Side-chain swaps in a minibinder against GrpE

The target was protein GrpE from Micrococcales, with the sequence: MTEELDAAKAEAAEHKDALARLQAEYVNYRNRITRDRAGDRDATVASVIERLLPVLDDLDLARKHGDLEDGPLALIAQKLEGAFGDLDVERVGEVGEVFDIAKHEAIAQLPNPEATEETVADVVQIGYRIGERLLRAAKVAVQVPSA

The starting binder had the sequence: DFEDFYKQFEKIVEVHKNSDEFMESFLEFLLKLIKYMPKKLKDMNSEELKEFAKEAIELVDYVEEKLEEFKNQ

Structure prediction before any mutation:
Amino acid sequence: MTEELDAAKAEAAEHKDALARLQAEYVNYRNRITRDRAGDRDATVASVIERLLPVLDDLDLARKHGDLEDGPLALIAQKLEGAFGDLDVERVGEVGEVFDIAKHEAIAQLPNPEATEETVADVVQIGYRIGERLLRAAKVAVQVPSA
Amino acid sequence: DFEDFYKQFEKIVEVHKNSDEFMESFLEFLLKLIKYMPKKLKDMNSEELKEFAKEAIELVDYVEEKLEEFKNQ
């Protein structure tokens, strides 16, 4: 029967279209889950690393005082800092940078008549970021234009 | 497994709390912990990640407390 065949073909076409839409929805859903999981993993790592920044501060202080020049402690500290680097943990704050409120916290202002913009004069406490996520702003003294 | 990390750290404190080797053992412990986290997190869902973060932060807070006790001796 020709009419029965045409009806079956139309129904099959409707099912193909519905399947195509469902497949697209599944792909979109799966992509969102993948992005959400990556963000959750990044946040988890960031939370733990943020709690360990005082250890990095202690190592920096020990290095400034010459207490980490040779020996097993210096080697292990170097390996630990390397492991942080492997997680994309990077220092934030450098003398001479333009002050940026997204990266720096100004704790002192130093008027400078020759300054044309706000720049970092001294880094009082190193900041850190992991990837693009700021873990801690650098605490800095800022040169500011005067007059 | 954070329970294994707790046991390892408590042994470090018990054995080395008054010795020159405490800091070496302490930093070696942290190195193990930092390398452990990415491997463990790979296949976790959001609920597992939240629980992992809570447990990891509790361990790190405990570890920092013991470091401060050592430094103040």
């Amino acid at each position: 029967m020709t009419e029965e065949l045409d009806a079956a073909k139309a129904e099959a076409a409707e099912h193909k279209d519905a399947l195509a839409r469902l497949q697209a929805e599944y792909v979109n859903y799966r992509n969102r889950i993948t992005r959400d999981r990556a963000g959750d993993r990044d946040a988890t790592v960031a939370s733990v690393i943020e709690r360990l920044l005082p250890v990095l501060d202690d190592l920096d202080l020990a290095r400034k005082h010459g207490d980490l020049e040779d020996g097993p402690l210096a080697l292990i500290a170097q390996k630990l800092e390397g492991a942080f680097g492997d997680l994309d943990v990077e220092r934030v704050g450098e003398v001479g940078e333009v002050f940026d409120i997204a990266k720096h916290e100004a704790i002192a202002q130093l008027p400078n008549p020759e300054a044309t913009e706000e720049t970092v004069a001294d880094v009082v406490q190193i900041g850190y970021r992991i990837g693009e996520r700021l873990l801690r702003a650098a605490k800095v003294a800022v040169q500011v234009p005067s007059a | 497994d954070f329970e294994d990390f707790y046991k390892q750290f408590e042994k470090i404190v018990e054995v080395h709390k008054n010795s020159d080797e405490f800091m070496e053992s302490f930093l070696e412990f942290l190195l193990k912990l930092i390398k452990y986290m990415p491997k463990k997190l790979k296949d976790m869902n959001s609920e597992e990640l939240k629980e992992f973060a809570k447990e990891a932060i509790e361990l790190v807070d405990y570890v920092e407390e013991k470091l401060e006790e050592f430094k103040n001796q």

Nothing here was measured; every structure and outcome came from a model's predictions.

The first step, I34A/P38K/I57L, was predicted to impair engagement with the target. In the starting binder, I34 on helix 2 lay against target L52, A83 and F84, while P38 grazed target L87 and I57, on helix 3, grazed target S47 and R51. Alanine offered less hydrophobic surface, and lysine brought a charge near a leucine. Either might have mattered, but the variant could not be placed reliably. The starting design remained the parent sequence.

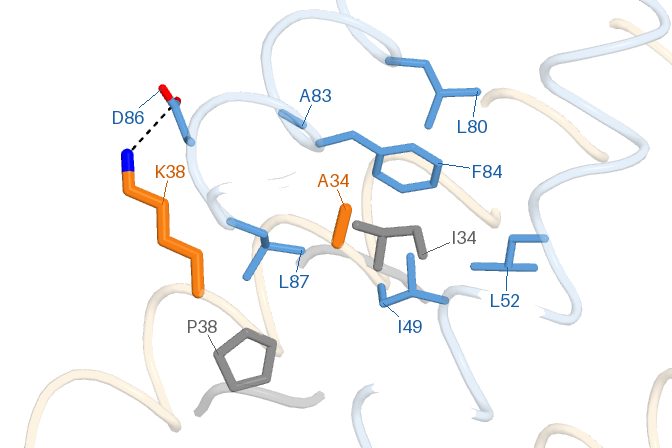
I34A and P38K near target L52, A83, F84 and L87, with old side chains gray, new ones orange and target residues blue. These views use one predicted model apiece and draw its polar contacts as dashes; the text counts only contacts that most of the models share.

With L41E/V60W/D61E, predicted binding went down. Binder L41 had rested on target T44, V60 on target R51 and L52, and D61 had formed a salt bridge with that arginine. Glutamate at 61 kept the charge, so the likelier problems were a new charge at 41 or a bulky tryptophan at 60. No dependable pose emerged to settle this, and the swaps were dropped.

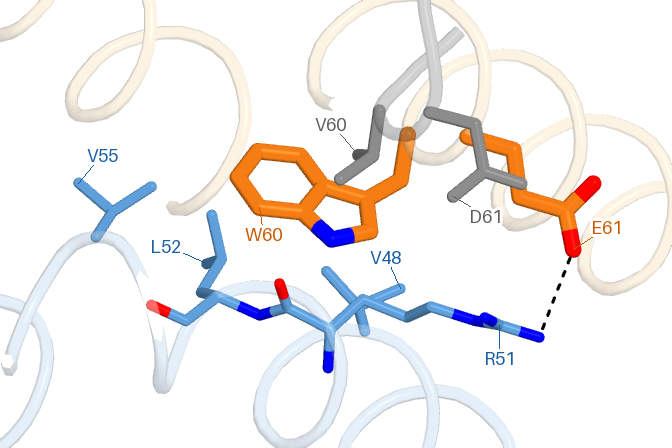
V60W and D61E with target V48, R51, L52 and V55.

Carrying E28Y/L41R, the binder was expected to bind worse than the parent sequence. Its E28 had leaned on target I76, and its L41 on target T44. The new pose was uncertain, but arginine at 41 would have stood near the target's own R41, where like charges could repel. The tyrosine may also have contributed. Neither swap was kept.

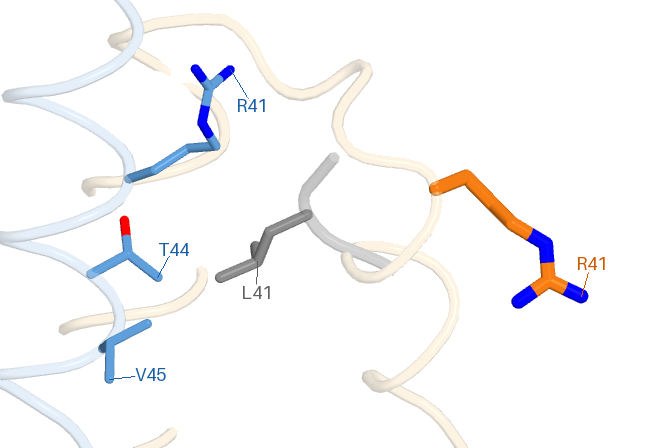
L41R, overlaid on the parent's pose, with target R41, T44 and V45.

For M23L/L33F/I57L, the modelled interface was far better than that of the parent sequence. Binder L23 settled against target L73, which methionine had only brushed. F33 reached target V48, where leucine had made no lasting contact, and L57 met the same valine from helix 3. Binder E64 also gained a salt bridge to target R51, although E24 and L27 gave up some packing. Fuller burial of hydrophobic surface probably helped, with no single swap separable from the rest. This became the parent sequence.

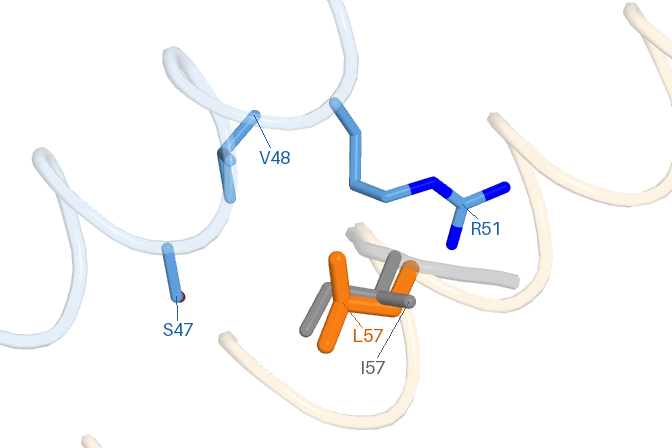
I57L with target S47, V48 and R51.

The computed effect of L27E/L31Q/I34K on binding was severely detrimental. These helix 2 residues had covered a long, mostly nonpolar strip of the target: L27 on L59, I76 and A77, L31 on K79 and L80, and I34 on A83, F84 and L87. Burying polar or charged groups strips them of water without necessarily supplying new partners, which plausibly explained why no credible complex was found. The parent sequence stood.

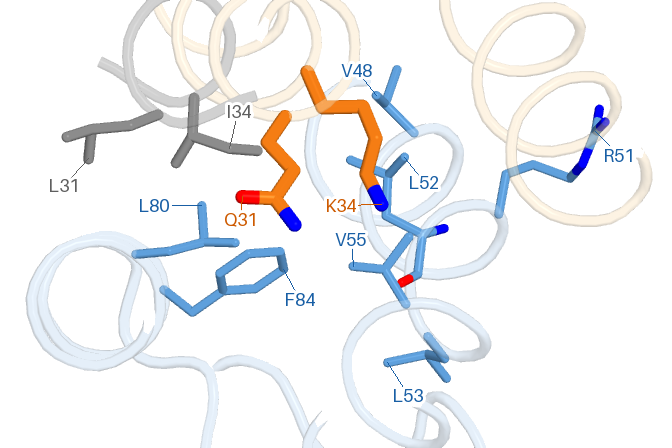
I34K and L31Q, overlaid on the parent's pose, with target L52, L80 and F84.

When the binder took on F33M/D43L, its predicted engagement was greatly impaired, and the model could not position it with confidence. Binder F33 had contacted target V48, while D43, in a loop, had only skimmed target R37. Methionine gave up the rigid ring, and leucine removed a charge that may have suited the loop or the nearby arginine. These modest contacts did not readily explain so large a loss. Both swaps were discarded.

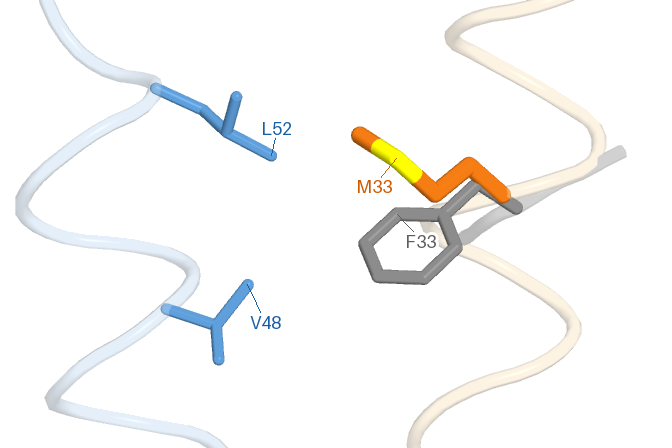
F33M, overlaid on the parent's pose, with target V48 and L52.

After K42N/L49V, predicted binding went up. Binder N42 stayed at the fringe of target R41, as lysine had, and the smaller V49 kept the leucine's contacts with target D40 and R41. Binder L57 picked up target S47, while F33 lost V48, suggesting that this ring contact was dispensable. Removing a positive charge beside an arginine may have helped, though the contacts showed no clear cause. Both swaps were carried forward.

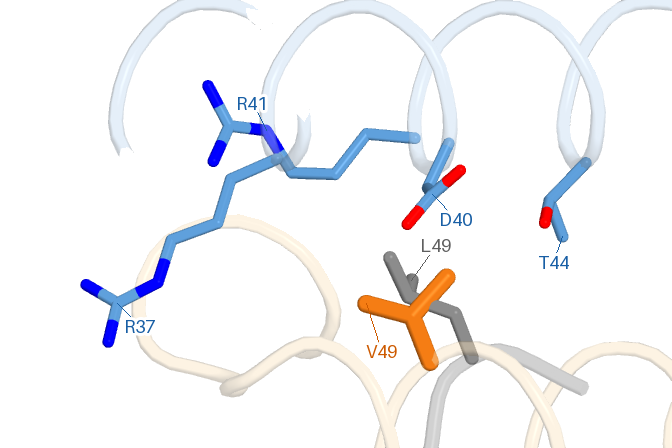
L49V with target R37, D40, R41 and T44.

With E28D/L31P/L57M in place, the binder was predicted to bind far worse than the parent sequence. Binder L31 had spanned target I76, K79 and L80, with E28 also on I76 and L57 on target S47 and V48. Proline lacks the backbone NH that a helix needs for hydrogen bonding, so distortion of helix 2 was the leading suspect, though no trustworthy pose was available to check. The set was dropped.

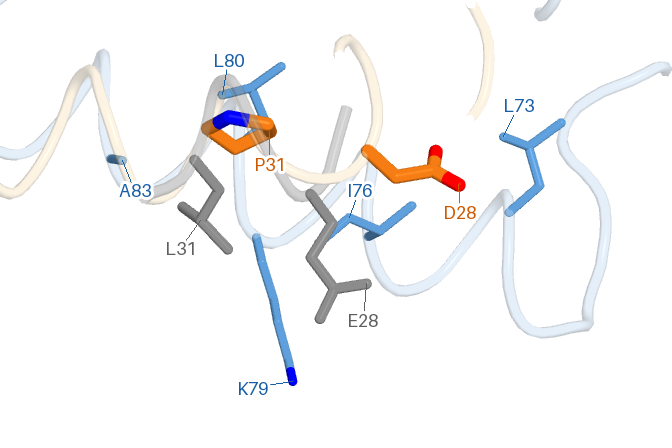
L31P and E28D, overlaid on the parent's pose, with target I76, K79 and L80.

The interface computed for L30K/E64T was far worse than that of the parent sequence, and its geometry was unresolved. Binder L30 had sat against target V55 and L80, a hydrophobic site poorly suited to the charged tip of lysine. Threonine at 64 also gave up the salt bridge with target R51, and it favors helices less than glutamate does. Either could have contributed, and neither was retained.

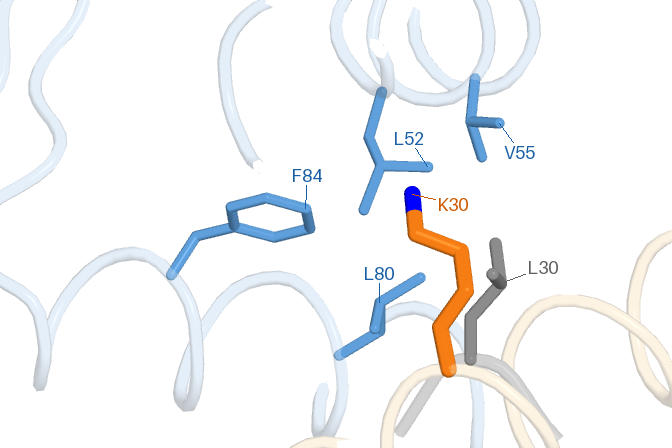
L30K, overlaid on the parent's pose, with target L52, V55, L80 and F84.

The predicted effect of L41I/A53E/E64Q was favorable. Binder A53 had merely rested on target T44, whereas E53 lay against both T44 and S47 and hydrogen-bonded to them, as suits a carboxylate facing two hydroxyls. Q64 traded the salt bridge for a hydrogen bond to the backbone of target R51, plus contact with V55. Binder I41 kept target R41 but let go of T44. Elsewhere, binder F26 reached target V55 and L30 reached L52, while a few other contacts lapsed. The new hydrogen bonds were a plausible source of the gain, though no swap was tested alone. This became the parent sequence.

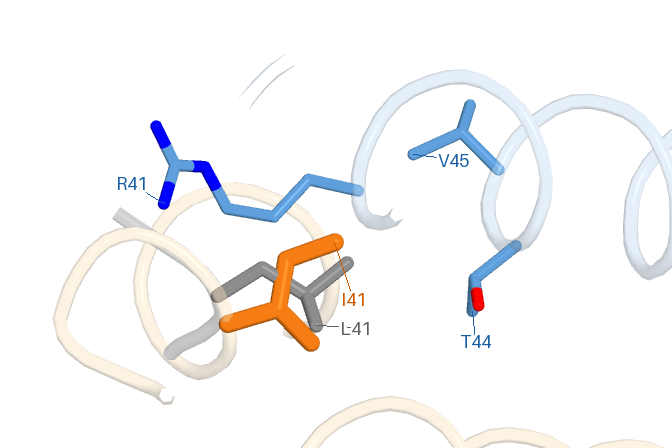
L41I with target R41, T44 and V45.

Once the binder took on L23V/L30I/D61S, its engagement was expected to be roughly preserved. Binder V23 only brushed target L73, as L23 by then did. I30 held target L52 and L80 but lost V55, and S61 replaced the salt bridge to target R51 with a hydrogen bond. Position 30 thus seemed to accept another aliphatic shape, and 61 a neutral polar group. With no gain, the parent sequence stayed.

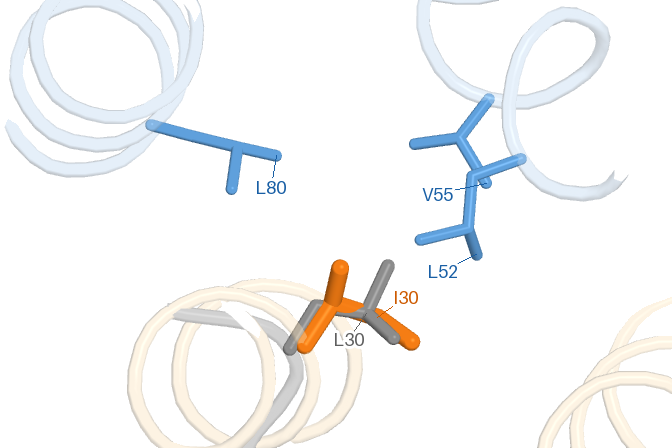
L30I with target L52, V55 and L80.

On making I34A/I41L/Q64R, predicted binding stayed about level. Binder A34 kept only target F84, losing L52 and A83, while L41 regained target T44. R64 preserved the hydrogen bond to the backbone of target R51, despite their like charges, and touched P54. Binder F33 also returned to target V48. Since I34A was tolerated here and I57L had been adopted, P38K became the main suspect in the first step, although the background had changed. These swaps were not kept.

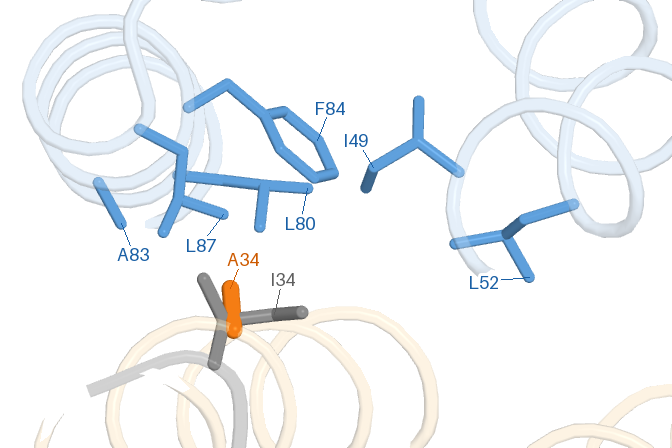
I34A with target L52, A83, F84 and L87.

Bearing E28K/L31I/V60A, the binder was modelled to bind much like the parent sequence, which was retained. Binder K28 leaned on target I76 as glutamate had, suggesting that the contact used the side chain's carbon stem rather than its charge. I31 maintained the leucine's contacts with target K79 and L80, and even the small A60 still met target R51 and L52.

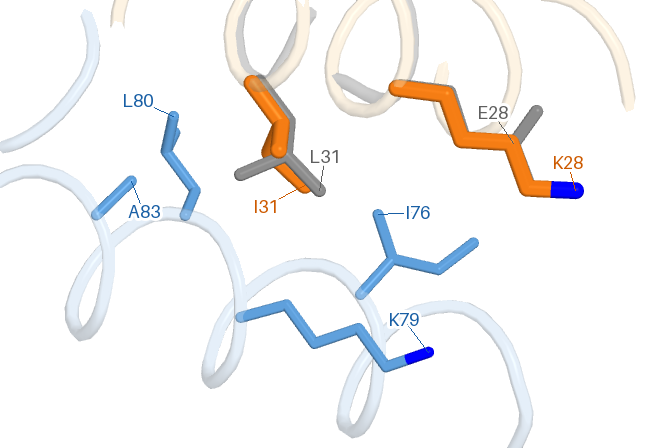
L31I and E28K with target I76, K79, L80 and A83.

For I41D/M44R/V60L, the predicted interface was far poorer than that of the parent sequence, with no convincing placement. Binder I41 had lain on target R41, and V60 on target R51 and L52. Binder M44, in the loop, had grazed target R37 and R41, so arginine there risked repulsion. Aspartate was another charged residue at binder position 41 to accompany a loss, which hinted at a need for nonpolar packing, even beside an arginine. The set was discarded.

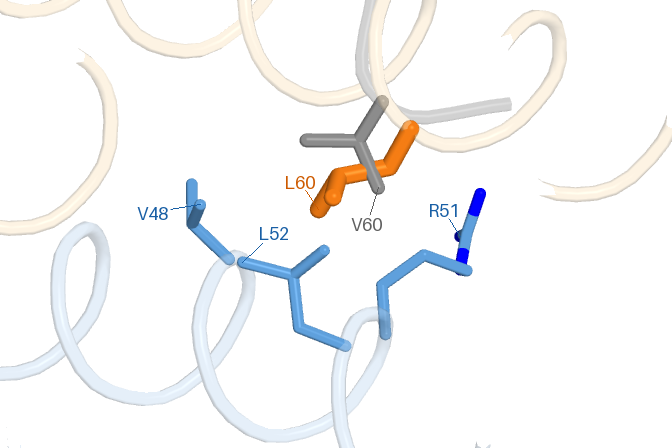
V60L, overlaid on the parent's pose, with target V48, R51 and L52.

The modelled effect of L23F/L30V was about neutral. Binder F23 reached target D58, L59 and L73, where leucine had barely made contact. The shorter V30 kept target L52 and L80 but lost V55, and binder E24, L27 and Q64 also shed contacts. Gains and losses may have cancelled, and the parent sequence was unchanged.

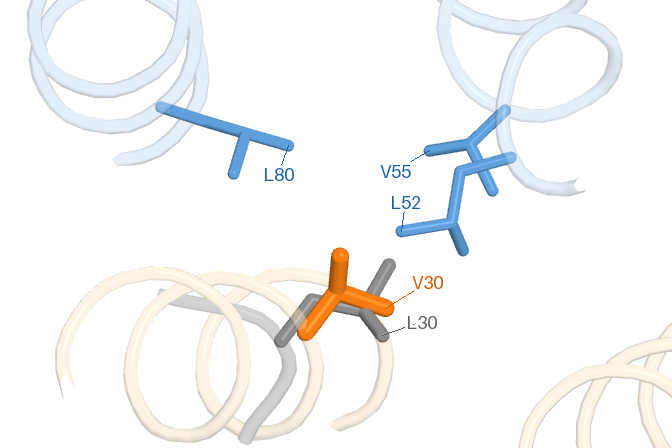
L30V with target L52, V55 and L80.

If the binder took on N42Y/V60L/L67H, its engagement was likely to be largely preserved. Binder Y42 kept the asparagine's hydrogen bond to target R41, a backbone interaction that needed no particular side chain. H67, like the leucine, scarcely reached target D58. L60 held target L52 but lost R51. Tolerance of V60L here pointed to I41D or M44R as the earlier problem. None of these swaps was adopted.

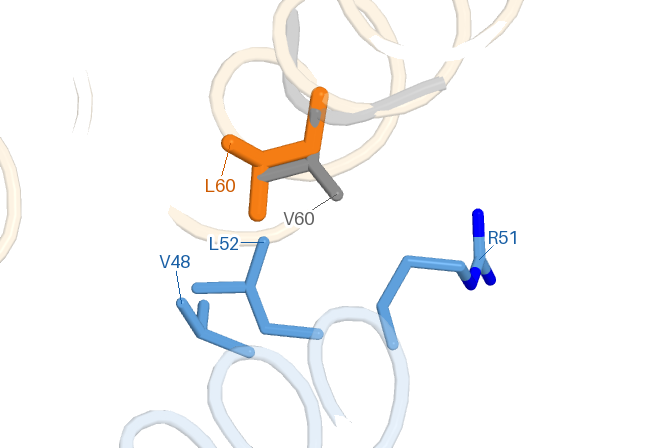
V60L with target V48, R51 and L52.

With L31I/N45S/L57I, predicted binding hardly moved. Binder I31 again covered target K79 and L80, and loop residue S45 stayed as marginal to target R37 as asparagine had been. I57 kept target R51 but lost V48. That this reversal cost little overall cautioned against crediting I57L alone for the earlier large gain. The parent sequence stayed.

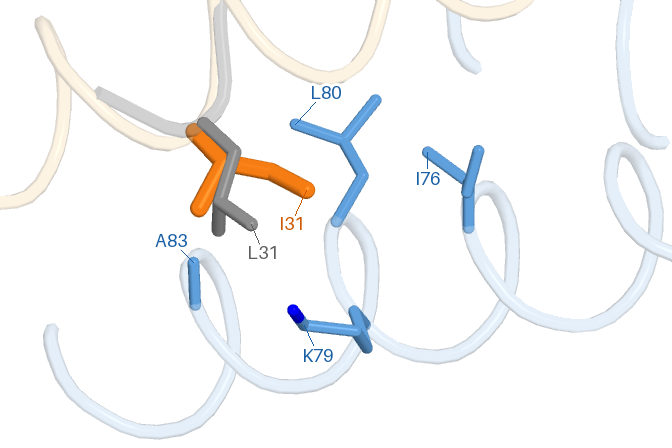
L31I with target I76, K79, L80 and A83.

The best design was therefore the product of the tenth step, carrying M23L/L33F/L41I/K42N/L49V/A53E/I57L/E64Q. It had a confidently modelled interface and was predicted to bind far better than the start. Its sequence was: DFEDFYKQFEKIVEVHKNSDEFLESFLEFLLKFIKYMPKKINDMNSEEVKEFEKEALELVDYVQEKLEEFKNQ

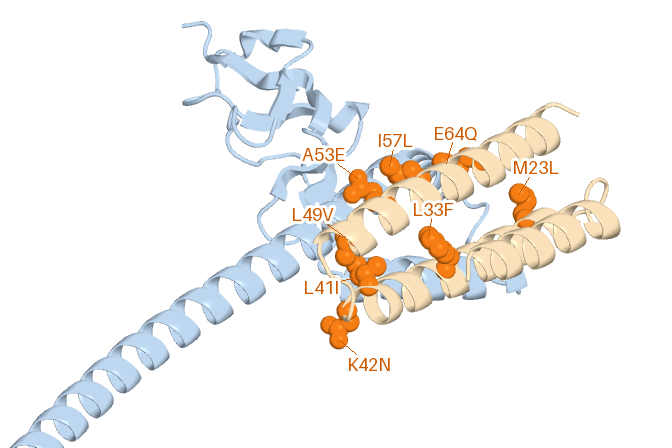
The whole final complex, with the target pale blue, the binder pale orange and side chains that differ from the start as orange spheres.

Overall, the predictions favored a hydrophobic face on binder helix 2, with L27, L30, L31 and I34 covering target L52, V55, I76, A77, L80, A83 and F84, extended by M37 on target V45 and V48 and P38 on L87. Isoleucine or valine served at binder position 30, isoleucine at 31 and even alanine at 34, while 41 suited leucine or isoleucine.

On binder helix 3, the predictions favored aliphatic residues at 49, 57 and 60, alongside polar partners: glutamate at 53 for target T44 and S47, and hydrogen-bonding side chains at 61 and 64 for target R51. Binder S46 and K71 paired with target D40 and D58, but were never varied.

The changes to avoid, all inferred from combined swaps, were charged or polar groups in the hydrophobic face of helix 2, charge at binder position 41, proline at 31, and possibly lysine at 38, tryptophan at 60, arginine at 44 and the F33M/D43L pair.